User: What surface does the binder cover on this target, a bacterial glutamate 5-kinase or one domain of it?

Target sequence: MDCPCAARAGTLTVDAGAREAIVGGKRSLLPSGVRHVDGDFGRGDPVDLADAHGAVFARGLSAYDANELRRIAGRHTADIEAVLGYRYLDEAVHRDDLAVL

Starting sequence of the 93-residue minibinder: QSREKRRLMRYFKAEKNVLKKLEKKDDKDLKRYSVRETKKFLKKMNKRVLRVFKIGGNDKNAEKFRKIMKKVDDADIDELIELLDEIIDLLKS

Reply: It covers a patch made mostly of loops. The target's Tyr86, Tyr88 and Leu89 offer aromatic and hydrophobic surface beside its positively charged Arg43, while its Asp45, Asp65, Glu81, Asp96 and Asp97 supply negative charge. The binder meets them mainly with its first two helices. Every structure and binding effect described here is computed, not measured.

User: What happens in the first round, with Ser34Asn in the binder's second helix?

Reply: Predicted affinity increases sharply. Ser34 has no lasting contact with the target, whereas Asn34 hydrogen bonds to the target's Arg43 and rests against its Tyr86. The longer amide side chain probably bridges a gap that serine cannot. This becomes the best design so far.

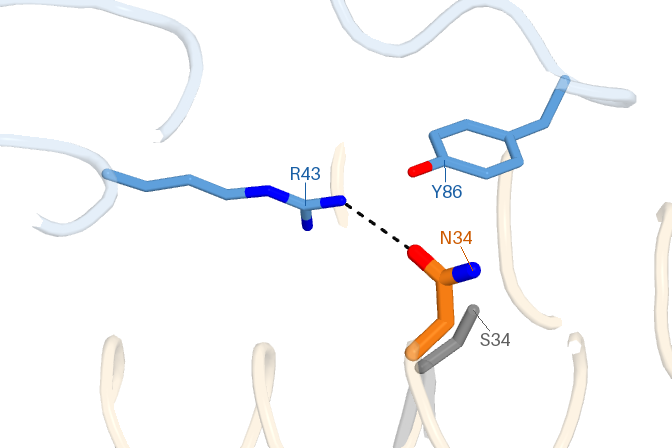
Ser34Asn beside Arg43 and Tyr86, with the old side chain gray, the new one orange and target residues blue. In every panel, a dashed line is a polar contact in that particular model; a bond that most other predictions lack is treated as absent in the text.

User: What about Ala14Val with Lys21Arg, both in the first helix?

Reply: That variant is a much poorer predicted binder, and it is dropped. Beforehand, Ala14 sits against the target's Tyr88 and Leu89, and Lys21 forms a salt bridge with its Glu81. The variant cannot be placed reliably on the target, so its contacts are unknown. Branched valine may crowd the site, but neither mutation is tested alone.

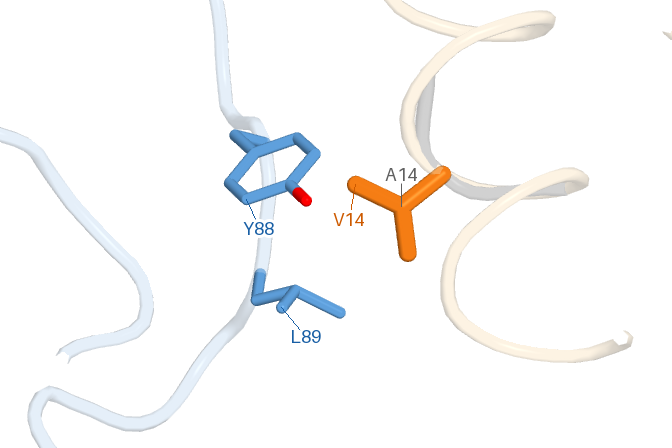
Ala14Val near the target's Tyr88 and Leu89, with the variant overlaid on the earlier design's pose.

User: And Glu15Arg with Val18Glu, on the same helix?

Reply: The pair is far inferior by the score and is not kept. Glu15 forms a salt bridge with the target's Arg43, while Arg15 puts a like charge beside it. Glu18 takes over that bridge but gives up valine's contact with the target's Tyr86, and the binder's Asn34 loses its hydrogen bond to Arg43. Repulsion and lost hydrophobic packing could both contribute.

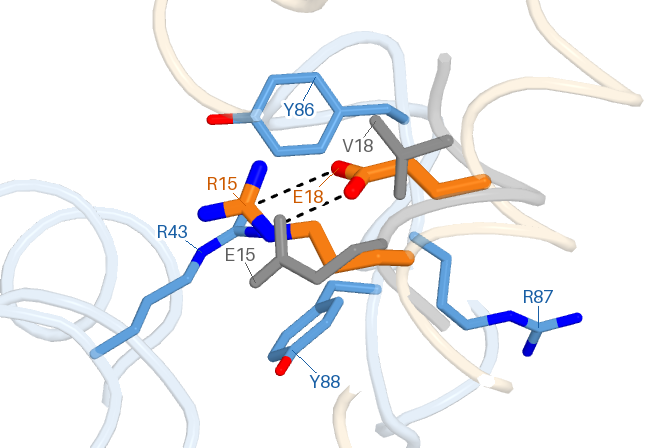
Val18Glu and Glu15Arg with the target's Arg43, Tyr86, Arg87 and Tyr88.

User: How do Tyr33Val and Arg48Leu fare in the second helix?

Reply: Predicted affinity decreases steeply, so both are discarded. Tyr33 hydrogen bonds to the target's Asp65, whereas valine, short and without a hydroxyl, makes no stable contact. Arg48 only grazes the target's Leu61, and Leu48 lies against its Met1 instead. The missing tyrosine bond is a plausible cause, though the two effects cannot be separated.

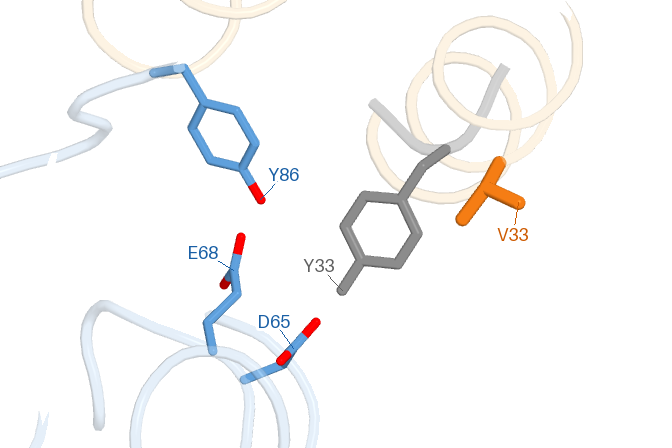
Tyr33Val with the target's Asp65, Glu68 and Tyr86.

User: What comes of Leu30Ile with Phe41Ser, also in the second helix?

Reply: Predicted affinity stays about level, and the best design so far is unchanged. Leu30 contacts the target's Gly85 and Tyr86, and isoleucine retains only Tyr86. Ser41 loses phenylalanine's contact with the target's Arg43. Meanwhile the binder's Tyr33 gains contacts with the target's Glu68 and Tyr86, which may offset those losses.

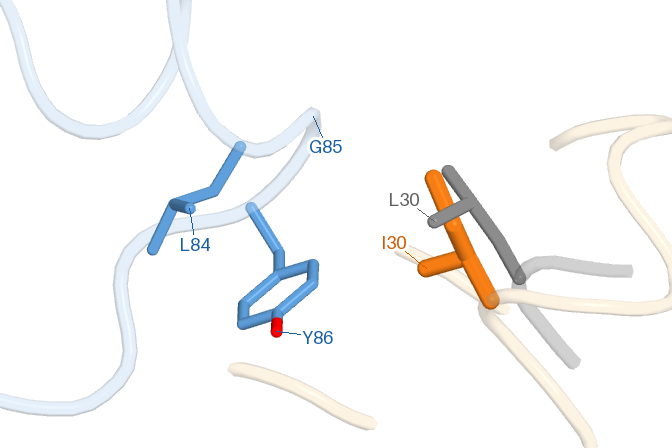
Leu30Ile beside the target's Leu84, Gly85 and Tyr86.

User: What if that position takes Leu30Glu, on its own?

Reply: The result is far inferior by the score, so leucine stays. Where leucine nestles against the target's Gly85 and Tyr86, glutamate only brushes its Leu84 and Tyr86. Together with the isoleucine variant, this suggests that the spot suits a hydrophobic side chain and has little to offer a carboxylate.

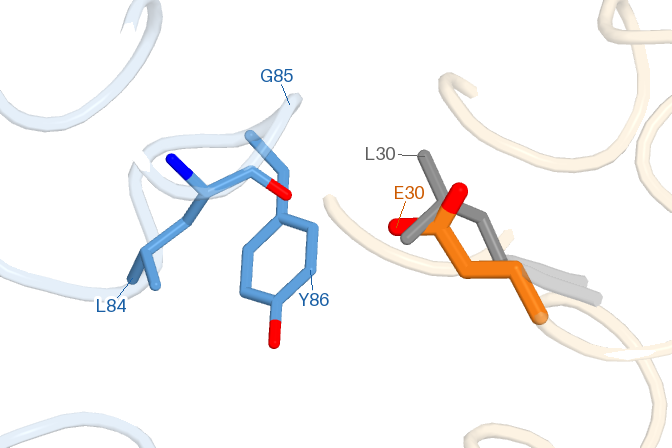
Leu30Glu next to the target's Leu84, Gly85 and Tyr86.

User: What about Glu4Arg in the first helix with Phe41His in the second?

Reply: The variant scores about the same and is not adopted. Position 4 makes no sustained contact with either residue. His41 keeps phenylalanine's contact with the target's Arg43 and adds a hydrogen bond to its Tyr88, while the binder's Lys21 loses its bridge to the target's Glu81. With serine also tolerated in a pair, position 41 appears permissive.

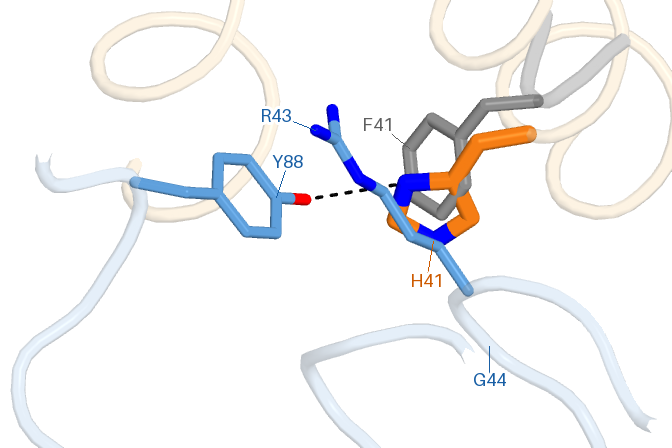
Phe41His with the target's Arg43, Gly44 and Tyr88.

User: How does the round with Tyr11Phe and Glu15Ala go, in the first helix?

Reply: It yields a better predicted binder, now the best design so far. Tyr11 touches the target's Leu89 and hydrogen bonds to its Asp97. Phe11 gives up that bond but packs against the target's Gly44, Tyr88 and Leu89, and its backbone hydrogen bonds to Tyr88. Ala15 surrenders glutamate's bridge to the target's Arg43 and hydrogen bond to Tyr88. Closer seating of the ring may outweigh the lost polar contacts, but this round cannot divide the credit.

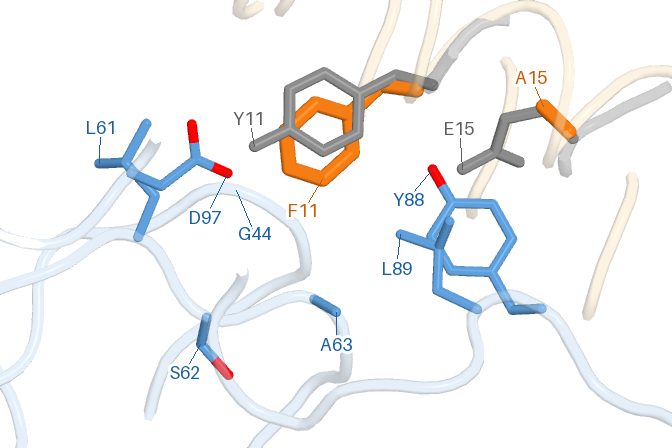
Tyr11Phe and Glu15Ala with target residues including Gly44, Tyr88, Leu89 and Asp97.

User: And Arg7Thr in the first helix with Glu37Ser in the second?

Reply: Predicted affinity increases, and both mutations are carried forward. Arg7 contacts the target's Leu61, bonds to the backbone of its Asp96 and forms a salt bridge with its Asp97. The smaller Thr7 rests against Asp97 and hydrogen bonds to it. Ser37 keeps glutamate's contact with the target's Arg43 without holding a negative charge near its Asp65. Relief of that repulsion may help, though neither mutation is isolated.

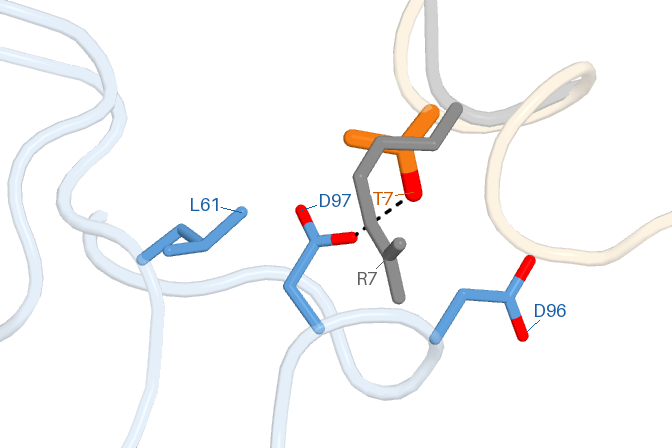
Arg7Thr with the target's Leu61, Asp96 and Asp97.

User: What do Ala14Gly in the first helix and Asp27Asn in the loop after it do?

Reply: They leave predicted affinity essentially unchanged and are not retained. Without alanine's methyl group, Gly14 only skims the target's Tyr88 and Leu89. Position 27 has no persistent target contact either way. Smallness may matter more at position 14 than the methyl itself.

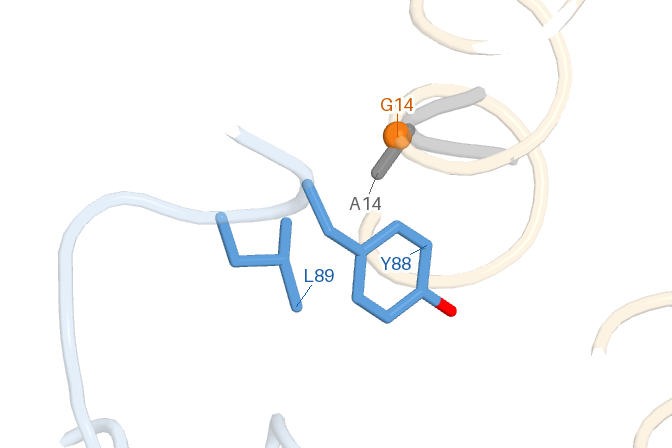
Ala14Gly near the target's Tyr88 and Leu89.

User: What if Ala15Glu restores the starting residue there?

Reply: That design is inferior by the score, so alanine remains. Ala15 hardly meets the target's Tyr88, while Glu15 presses against it and regains the bridge to its Arg43. However, the binder's Phe11 loses both its packing and its backbone bond with Tyr88. Glutamate seems to compete with those contacts, which suggests that alanine contributed to the earlier paired gain.

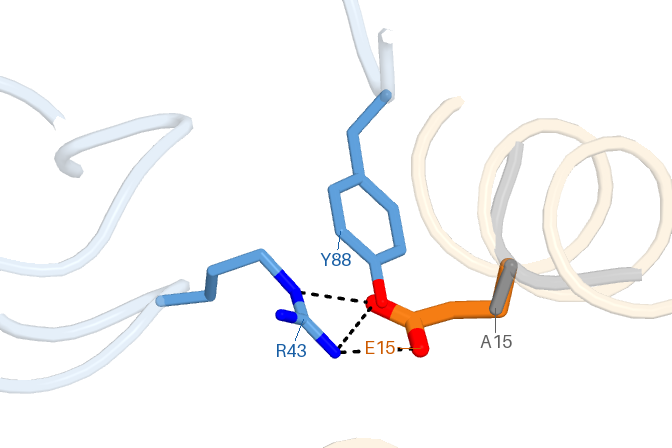
Ala15Glu with the target's Arg43 and Tyr88.

User: How about Phe11Leu, one helical turn earlier?

Reply: Leucine makes a poorer predicted binder and is set aside. Phe11 spans the target's Gly44, Ala63, Tyr88 and Leu89, but Leu11 makes only faint contact with the last two. The binder's Arg10 also loses contacts with the target's Leu89 and Asp96. Hydrophobicity alone appears insufficient without the ring's breadth.

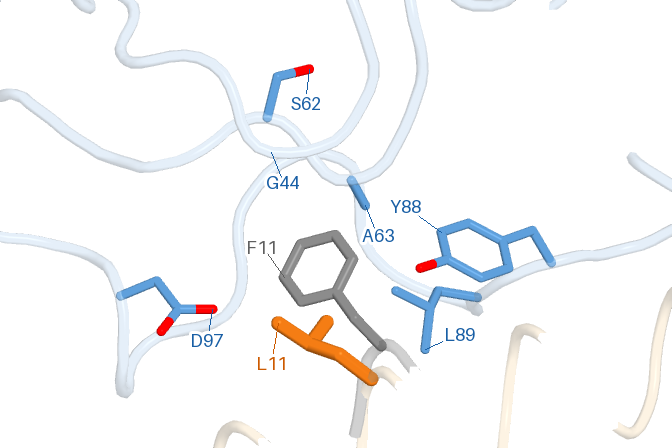
Phe11Leu among target residues including Gly44, Ala63, Tyr88 and Leu89.

User: What follows from Leu22Gly in the first helix with Lys25Glu in the adjoining loop?

Reply: Predicted affinity decreases greatly, and neither is kept. Gly22 loses leucine's light touch on the target's Gly85. Glu25 loses lysine's salt bridge to the target's Glu81, although the binder's Lys21 picks one up. Phe11 also loses its hold on the target's Tyr88. Reversing a charge near an acidic residue and loosening the helix with glycine are both possible causes.

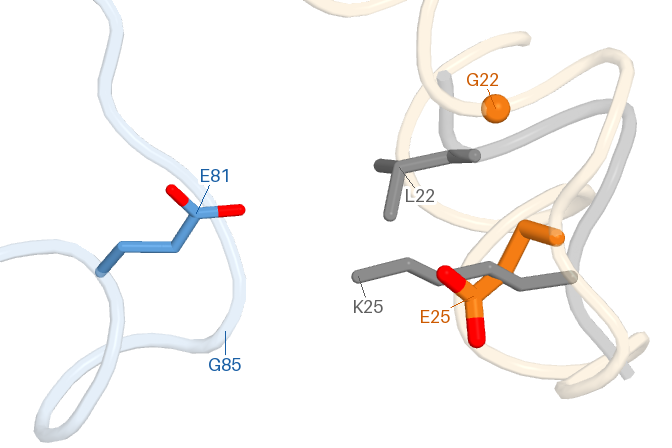
Lys25Glu and Leu22Gly with the target's Glu81 and Gly85.

User: What about Leu30Glu together with Asn34Ala in the second helix?

Reply: This is a poorer predicted binder, so the best design so far stands. Glu30 loses leucine's packing and merely grazes the target's Leu84 and Gly85. Ala34 loses asparagine's bond to the target's Arg43 and contact with its Tyr86. The drop is milder than with Leu30Glu alone, but the parent design differs, so it does not show that alanine helps.

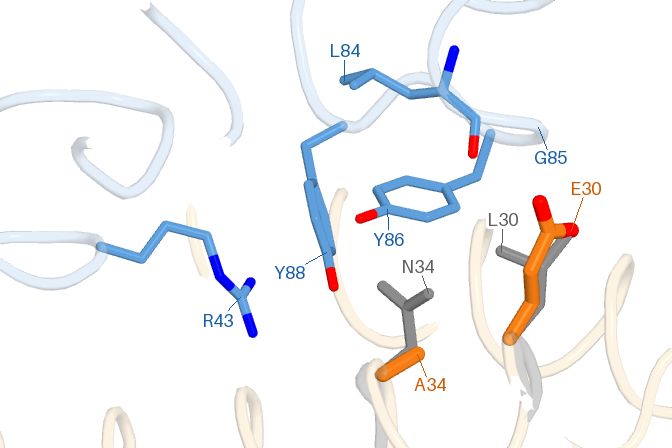
Leu30Glu and Asn34Ala with the target's Arg43, Leu84, Gly85, Tyr86 and Tyr88.

User: And Leu22Ser by itself, in the first helix?

Reply: Predicted affinity decreases, so leucine is retained. Losing its faint contact with the target's Gly85 hardly explains that. However, the binder's Phe11 also lets go of the target's Tyr88, and its Leu30 of Gly85. Leu22 may support the binder's shape in a way that serine cannot.

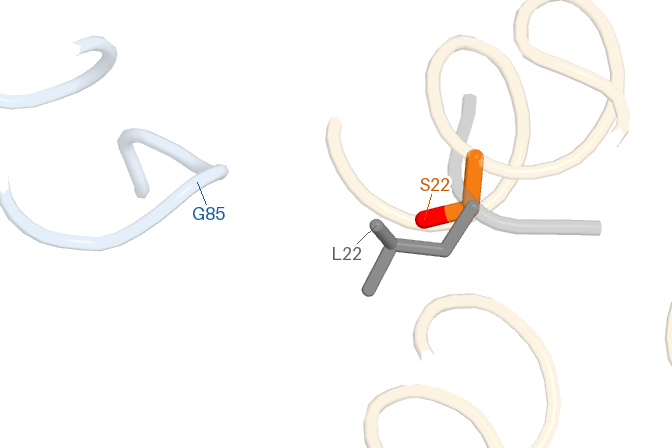
Leu22Ser near the target's Gly85.

User: How does Arg6Gln, in the same helix, fare alongside Leu22Ser?

Reply: The pair is inferior by the score and is left behind. Neutral Gln6 loses arginine's salt bridge to the target's Asp96, Ser22 again has no lasting contact, and Phe11 again loses the target's Tyr88. Since Leu22Ser alone also costs predicted affinity, the value of Arg6 remains uncertain.

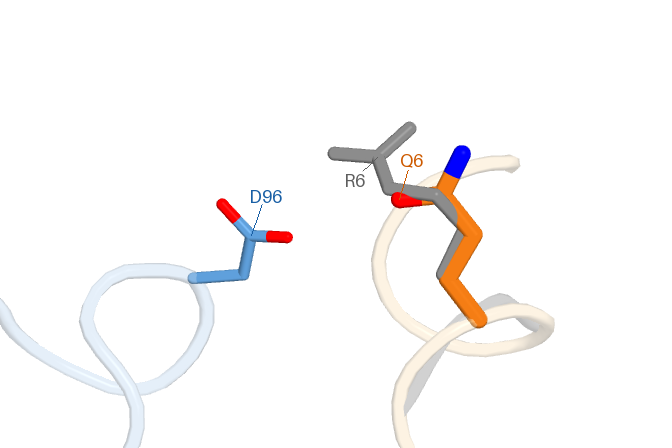
Arg6Gln near the target's Asp96.

User: Which design is best overall?

Reply: The one carrying Arg7Thr, Tyr11Phe, Glu15Ala, Ser34Asn and Glu37Ser. It is a far better predicted binder than the start, and its interface is modelled with confidence.

Final sequence: QSREKRTLMRFFKAAKNVLKKLEKKDDKDLKRYNVRSTKKFLKKMNKRVLRVFKIGGNDKNAEKFRKIMKKVDDADIDELIELLDEIIDLLKS

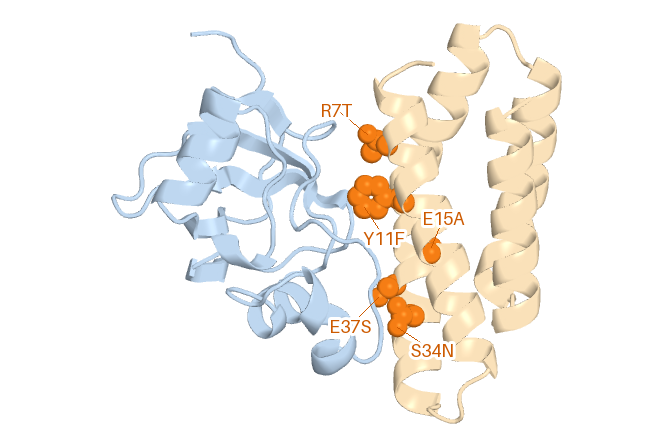
The whole final complex, with the target pale blue, the binder pale orange and side chains that differ from the start as orange spheres.

User: So what does this target want from a binder?

Reply: The predictions favor close packing on the target's Tyr86, Tyr88 and Leu89. On the binder, that means phenylalanine at 11, small residues at 14 and 15, and hydrophobic ones at 18 and 30. Asparagine at 34, linking the target's Arg43 and Tyr86, gives the clearest single gain. Leucine is favored at 22, perhaps as structural support, while position 41 seems tolerant.

Around that core, the favored design matches the target's acidic residues: binder Arg6 and Arg10 meet Asp96, Thr7 and Arg10 meet Asp97, Lys25 meets Glu81, Tyr33 meets Asp65, and Lys44 meets Asp45. Ser37 avoids a like charge near Asp65. None of these is tested alone.

The predictions disfavor glutamate at binder positions 15 and 30, leucine at 11 and serine at 22. Paired mutations also suggest avoiding valine at 14 or 33, arginine at 15, and glutamate at 18 or 25. Even a new salt bridge can lower predicted affinity when it comes at the expense of packing on the target's Tyr88.